The target is an ABM domain-containing protein: MAEKFVQIIAFETDRIDEMRTLATDIDRRFGGMQHGPTYQAVLKDKSKDDRYYEVLEFASLEAAGRSRHDPGARAFAERMAALCTSPPSFIECDLLESSRPS

The starting antibody Fv, numbered sequentially along each chain, is: VH: EVQLVQSGAEVKKPGASVKVSCKASGYTFTISYMHWVRQAPGQGLEWIGYIAVLAGKATYRRKFQGRVTMTADTSTSTVYMELSSLRSEDTAVYYCARMVLEGGIWILLYWGQGTLVTVSS VL: DVQVTQSPSSLSASVGDRVTITCRSSQSVPKRNGDNDLSWYLHKPGKAPQLLIYEITTLNSGVPDRFSGSGSGTDFTLTISSLQPEDFATYYCQQYDNHIITFGQGTKVEIK

Computed backbone of the complex, before any changes:
Amino acid sequence: MAEKFVQIIAFETDRIDEMRTLATDIDRRFGGMQHGPTYQAVLKDKSKDDRYYEVLEFASLEAAGRSRHDPGARAFAERMAALCTSPPSFIECDLLESSRPS
Amino acid sequence: EVQLVQSGAEVKKPGASVKVSCKASGYTFTISYMHWVRQAPGQGLEWIGYIAVLAGKATYRRKFQGRVTMTADTSTSTVYMELSSLRSEDTAVYYCARMVLEGGIWILLYWGQGTLVTVSS
Amino acid sequence: DVQVTQSPSSLSASVGDRVTITCRSSQSVPKRNGDNDLSWYLHKPGKAPQLLIYEITTLNSGVPDRFSGSGSGTDFTLTISSLQPEDFATYYCQQYDNHIITFGQGTKVEIK
């Protein structure tokens, strides 16, 4: 059974506004990422200074792998890591269940 | 081709400071974490810390806190490690190493050639 | 802080021998966690350390397949299936734990 894939990126930066500008610039230059996420959220940890989480959902592990080889995605990942005060953590998950309560 | 070229050997007296340089080429210097690792004679590898080059922020192993300073000069693509209040046990070969992300895992892939620092009376 | 201990401290072997080096960490290495990893390095005098294996079992590009890594939890093993003359070196395991790096004390492999 092919399950959706989720990556959680935990990172620390005192340059979140530069990070957001970088994401906008990459989208403009490369027209978005091929094989990109089907869902994206950026979270600020309310309990820790300068700590953030990015949640990315992909259609499959294969799609996430293709996204990593995309030139725009690789450029963003490298520049994103450079803006961090410590190496980001990349946490890989299978999506077991999701719902939208009504 | 990624290359890390370190400054030459140093001989120092106890109580002095030493500043070792690591000049980088073959990649965009500001997108790097540069680590420092040393090996004293007859000893294993010992991690000292790293600098996040663009952020300009360094993290040090507790043992070295207060005696080590890491800096980066983006105009020359060079990272520096300065160790102060030198003792004979600081005699070692000091390596810089570039940390890269490979498949979601951070690894020390590229290393400088090493710099021998000798501390003697 | 994480403590990493290797065994043996040194060994002597002949070309063609199977060599096994063990590594024990004071802290468990969880699977598929970007904050934690177990790696193996080769180091020869006068040369920079060289990465052999990361993520416990993954060979770095260009590393011969006679090298293999295994283990889980706190116990890990580097194996050289058929020792070659160029494998004469000191080997280190290394744990990465939330951007902190700890090396084992090393295992020197000498050829008889």

All structures here are modeled, and every binding effect is a prediction rather than a measurement.

VH Ala55, in CDR-H2, rests against target Thr85. Suppose the substitution VH Ala55 to Val is present. Does the antibody become a poorer binder?

Result: No, it is predicted to be a better one, and this mutant becomes the current lead. Valine keeps target Thr85 and also reaches Arg15 and Leu83. The added packing probably outweighs a lost hydrogen bond between the VH Leu54 backbone and target Arg15.

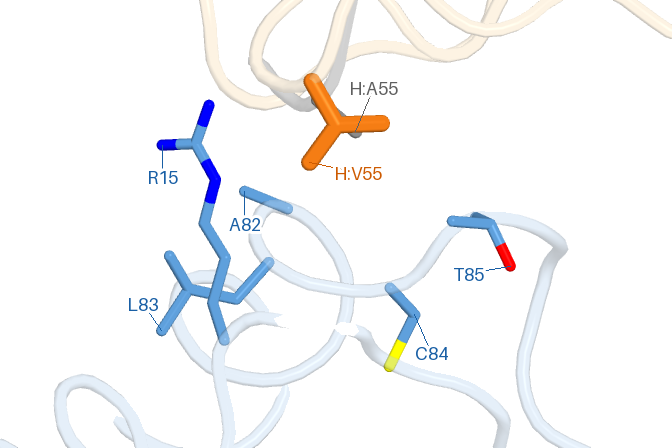
VH Ala55 to Val, with the old side chain gray, the new one orange, and target residues including Arg15, Leu83 and Thr85 blue. These views use one predicted model apiece and draw its polar contacts as dashes; only those that persist from model to model count as bonds in the text.

VH Gly104, in CDR-H3, only grazes target Arg68 and Phe90. Does VH Gly104 to Asp weaken or strengthen the association?

Result: It strengthens the predicted association and is carried forward. Aspartate forms a salt bridge with target Arg68, hydrogen-bonds to Gln7 and lies against Phe90. These gains apparently exceed the cost of approaching the negative charge of target Glu92.

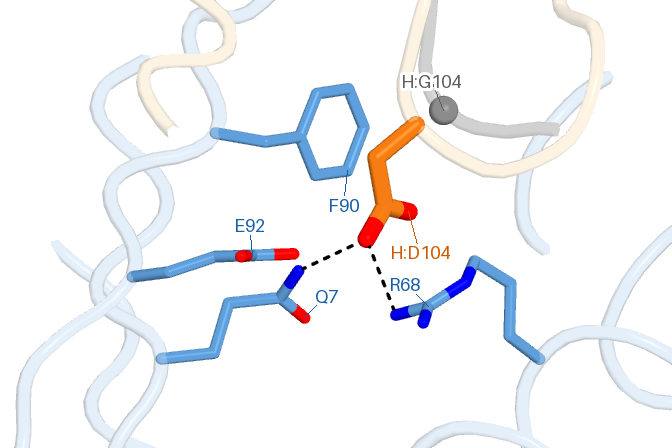
VH Gly104 to Asp, with target Gln7, Arg68, Phe90 and Glu92.

VH Asp104 holds those contacts, VL Arg32 brushes target Glu92, and VL Asn98 hydrogen-bonds to target Ser89. Is a mutant with VH Asp104 to Tyr, VL Arg32 to Tyr and VL Asn98 to Asp preferred over the current lead?

Result: No, neither is predicted to bind better, so the lead stays. VH Tyr104 contacts target Gln7, Arg68 and Phe90, while VL Tyr32 meets target Glu92 through packing and a backbone hydrogen bond. VL Asp98 makes no lasting contact. New interactions may roughly balance the lost polar ones.

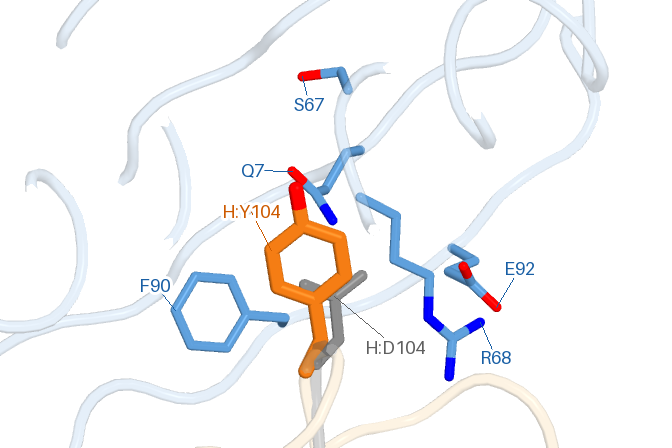
VH Asp104 to Tyr, with target Gln7, Arg68, Phe90 and Glu92.

VH Leu54 touches target Ala82 and Leu83, VH Gly103 skims target Arg68, and VL Gly34 shares a backbone hydrogen bond with target Phe90. How does a mutant with VH Leu54 to Ile, VH Gly103 to Tyr and VL Gly34 to Ser rank against the current lead?

Result: Above it in predicted binding, and all three substitutions are kept. VH Tyr103 lies against target Arg68, His69 and Arg74, hydrogen-bonding to the last. VL Ser34 contacts target Phe90 and bonds to its backbone, while VH Ile54 retains only target Ala82. The broader interface may help, but no single substitution can be credited.

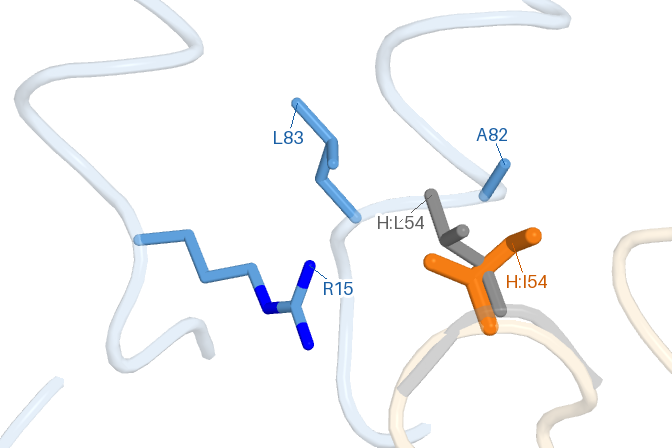
VH Leu54 to Ile, with target Arg15, Ala82 and Leu83.

VH Tyr33, in CDR-H1, nestles against target Ala81, Ser86 and Pro87, hydrogen-bonding to the backbone of the first two. Is the antibody a worse binder after VH Tyr33 to Asn?

Result: Yes, it is predicted to bind far worse. Asparagine keeps only a faint contact with target Pro87. It is probably too short to replace either the ring's packing or the hydroxyl's bonds.

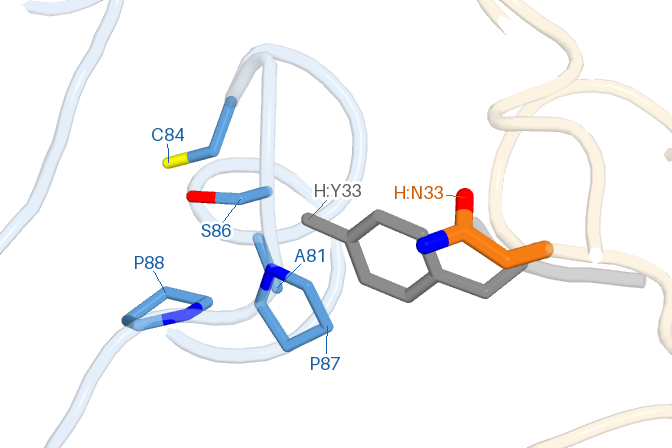
VH Tyr33 to Asn, with target Ala81, Ser86 and Pro87.

VH Val100 grazes target Glu78, VH Asp104 pairs with target Arg68 and Gln7, and VL Asp35 hydrogen-bonds to target Ser89. Suppose VH Val100 to Arg, VH Asp104 to Leu and VL Asp35 to Gln are present. Does the antibody become a poorer binder?

Result: Yes, a poorer one by prediction. VH Arg100 forms a salt bridge with target Glu78 but sits near the positive Arg74. VH Leu104 touches target Phe90 and Glu92, and VL Gln35 preserves the bond to target Ser89. Charge repulsion and the loss of VH Asp104's polar bonds are both plausible costs.

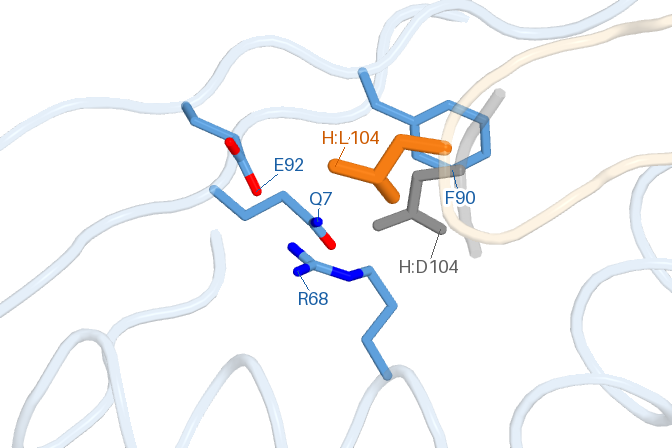
VH Asp104 to Leu, with target Gln7, Arg68, Phe90 and Glu92.

VH Tyr103 spans target Arg68, His69 and Arg74, VL Arg32 now forms a salt bridge with target Glu92, and VL His99 contacts target Ser86 and Pro87. Do VH Tyr103 to Asp, VL Arg32 to Tyr and VL His99 to Asn together weaken or strengthen the association?

Result: They weaken it in the model. VH Asp103, VL Tyr32 and VL Asn99 hydrogen-bond to target His69, the Glu92 backbone and Ser86, respectively. These bonds may not repay the loss of the salt bridge, some packing and VL His99's bond to the target Pro87 backbone.

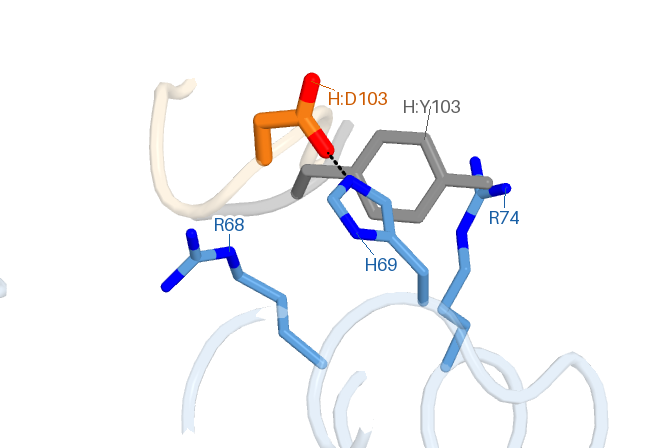
VH Tyr103 to Asp, with target Arg68, His69 and Arg74.

VH Tyr50 touches target Pro87, and VH Asp104 pairs with target Arg68. VH Trp106 covers target Ala81, Pro87, Pro88 and Phe90, bonding to the Pro88 backbone. Is a mutant with VH Tyr50 to Leu, VH Asp104 to Tyr and VH Trp106 to Leu preferred over the current lead?

Result: No, the lead is predicted to bind far better. VH Leu50 keeps target Pro87 and VH Tyr104 trades polar bonds for packing, but VH Leu106 scarcely reaches the target prolines. Losing the broad tryptophan ring is the likeliest cause, though it is not tested alone.

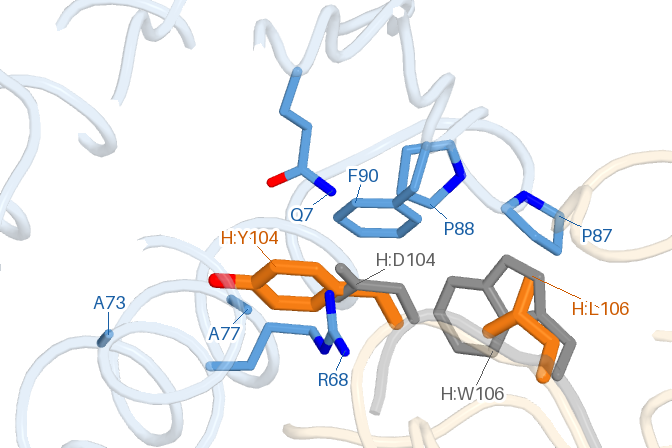
VH Asp104 to Tyr and VH Trp106 to Leu, with target Arg68, Pro87, Pro88 and Phe90.

VH Leu101 leans on target Phe90, and its backbone hydrogen-bonds to target Glu78. How does VH Leu101 to Phe rank against the current lead?

Result: Far below it in predicted binding. Phenylalanine still meets target Phe90 but loses the Glu78 bond, and VH Asp104 lets go of target Gln7 and Phe90. The bulkier ring may displace the loop.

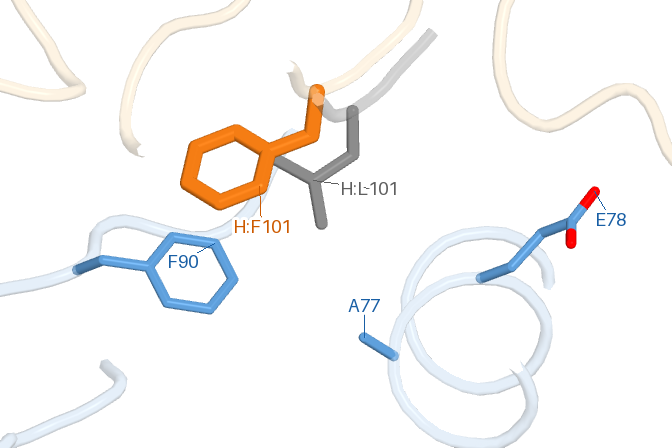
VH Leu101 to Phe, with target Ala77, Glu78 and Phe90.

The current lead retains VH Leu101 beside target Glu78 and Phe90. Is the antibody a worse binder after VH Leu101 to His?

Result: Yes, it is expected to bind worse. Histidine only brushes target Ala77 and Glu78, and VH Trp106 loses target Ala81. A polar ring also seems to fit less well than flexible, nonpolar leucine.

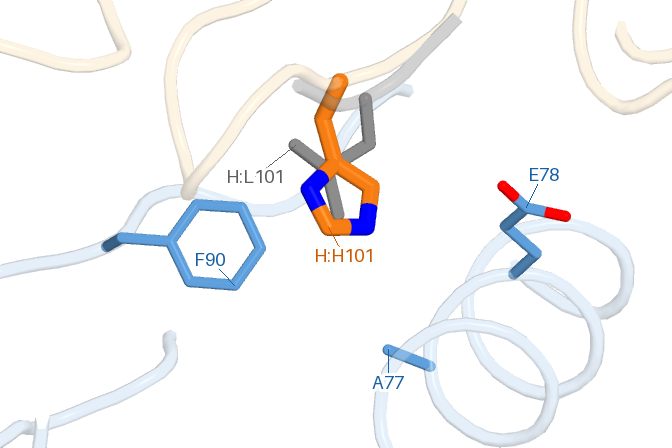
VH Leu101 to His, with target Ala77, Glu78 and Phe90.

VH Tyr103 lies along target Arg68, His69 and Arg74. Suppose VH Tyr103 to Asn is present. Does the antibody become a poorer binder?

Result: No, it is predicted to be about as good, and the lead is unchanged. Asparagine hydrogen-bonds to target Arg68, which may compensate for the tyrosine's contacts.

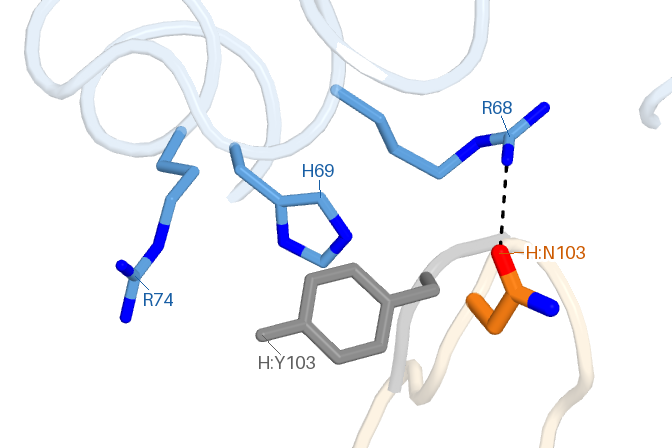
VH Tyr103 to Asn, with target Arg68, His69 and Arg74.

VH Tyr33 bonds to the target backbone at Ala81 and Ser86, VH Val100 skims target Glu78, and VH Tyr103 bonds to target Arg74. Do VH Tyr33 to Ile, VH Val100 to Ser and VH Tyr103 to Ser together weaken or strengthen the association?

Result: They weaken the computed association. VH Ile33 touches only target Pro87, VH Ser100 has no stable partner, and VH Ser103 hydrogen-bonds to target His69. Losing VH Tyr33's bonds probably contributes, given the earlier single substitution there.

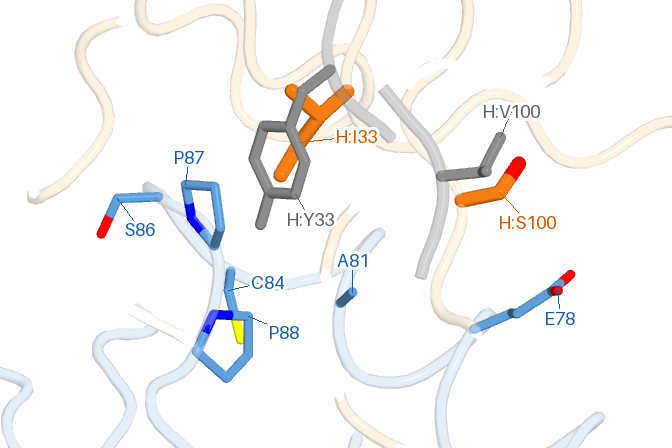
VH Tyr33 to Ile and VH Val100 to Ser, with target Glu78, Ala81, Ser86 and Pro87.

VH Ser32 sits against target Ala82. Is VH Ser32 to Asp preferred over the current lead?

Result: No, the lead is predicted to bind better. Aspartate keeps the same partner, so the contacts do not explain the drop. Placing a charge beside a nonpolar residue may be costly.

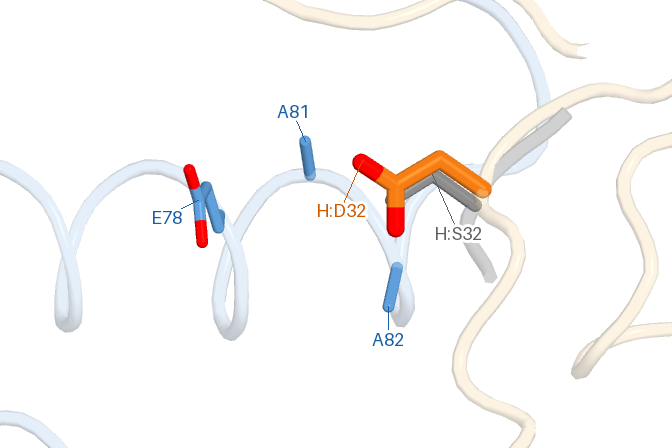
VH Ser32 to Asp, with target Glu78, Ala81 and Ala82.

VH Val55 now touches target Leu83, while VH Ile107 and VL Lys31 have no consistent target contact. How does a mutant with VH Val55 to Pro, VH Ile107 to Phe and VL Lys31 to Pro rank against the current lead?

Result: Below it in modeled binding. VH Pro55 meets target Thr85 instead of Leu83, and the other two remain unengaged. The rigid prolines may distort their loops, but the cause is uncertain.

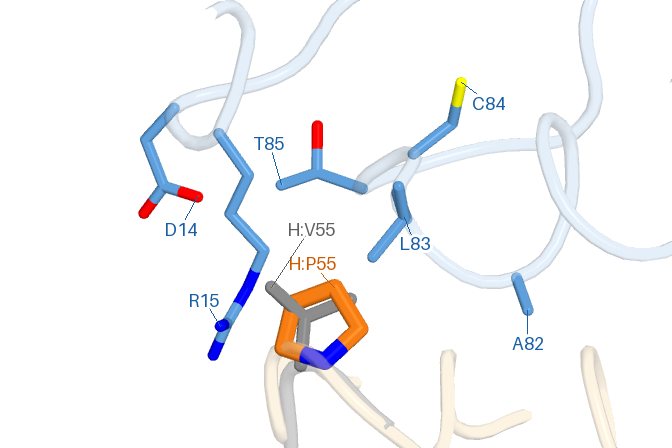
VH Val55 to Pro, with target Arg15, Leu83 and Thr85.

VH Tyr103 contacts target Arg68, His69 and Arg74. Is the antibody a worse binder after VH Tyr103 to Asp alone?

Result: No, predicted binding is about the same, and the lead stays. A salt bridge to target Arg68 appears to replace the ring's contribution. This suggests that the VL substitutions contribute to the decline of the earlier mutant carrying VH Asp103.

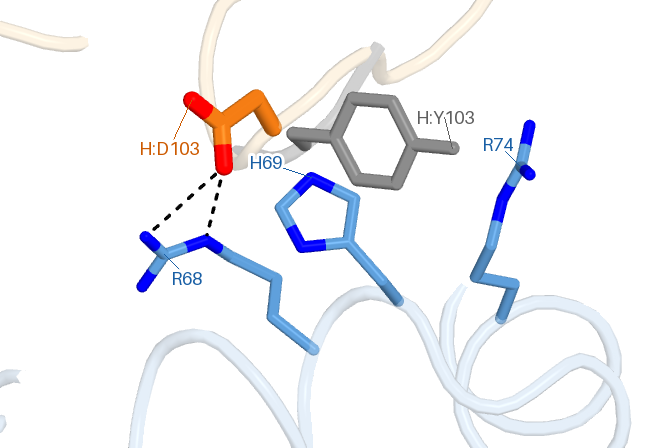
VH Tyr103 to Asp, with target Arg68, His69 and Arg74.

VL Tyr96, in CDR-L3, lightly touches target Pro87. Does VL Tyr96 to His weaken or strengthen the association?

Result: It weakens the predicted association. Histidine makes no lasting contact, and VL His99 loses its packing against target Ser86. The tyrosine may help by positioning its neighbors.

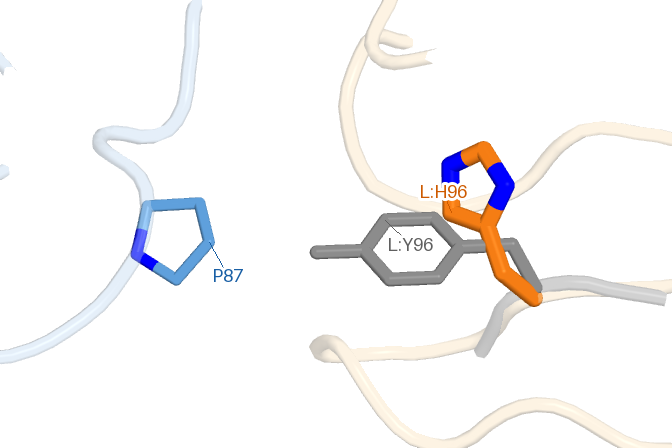
VL Tyr96 to His, with target Pro87.

The best design overall carries VH Leu54 to Ile, VH Ala55 to Val, VH Gly103 to Tyr, VH Gly104 to Asp and VL Gly34 to Ser. Its interface is confidently modeled, and it is predicted to bind far better than the start.

Its sequence is: VH: EVQLVQSGAEVKKPGASVKVSCKASGYTFTISYMHWVRQAPGQGLEWIGYIAVIVGKATYRRKFQGRVTMTADTSTSTVYMELSSLRSEDTAVYYCARMVLEYDIWILLYWGQGTLVTVSS VL: DVQVTQSPSSLSASVGDRVTITCRSSQSVPKRNSDNDLSWYLHKPGKAPQLLIYEITTLNSGVPDRFSGSGSGTDFTLTISSLQPEDFATYYCQQYDNHIITFGQGTKVEIK

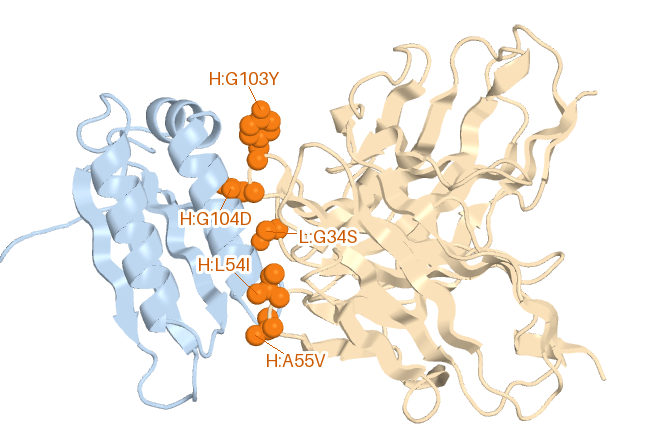
The final complex, with the target pale blue, the binder pale orange and side chains that differ from the start as orange spheres.

The predictions favor a binder that covers the target from Ala81 to Phe90 with large aromatics able to hydrogen-bond to its backbone: tyrosine at VH 33 and probably tryptophan at VH 106. Around them, they favor leucine at VH 101 against target Phe90, valine at VH 55 near target Leu83, and a supporting tyrosine at VL 96. Near target Arg68, aspartate beats glycine at VH 104, while tyrosine, asparagine and aspartate serve about equally at VH 103. They argue against shrinking the central aromatics, putting phenylalanine or histidine at VH 101, adding a negative charge at VH 32 and, less certainly, introducing proline at VH 55 or VL 31.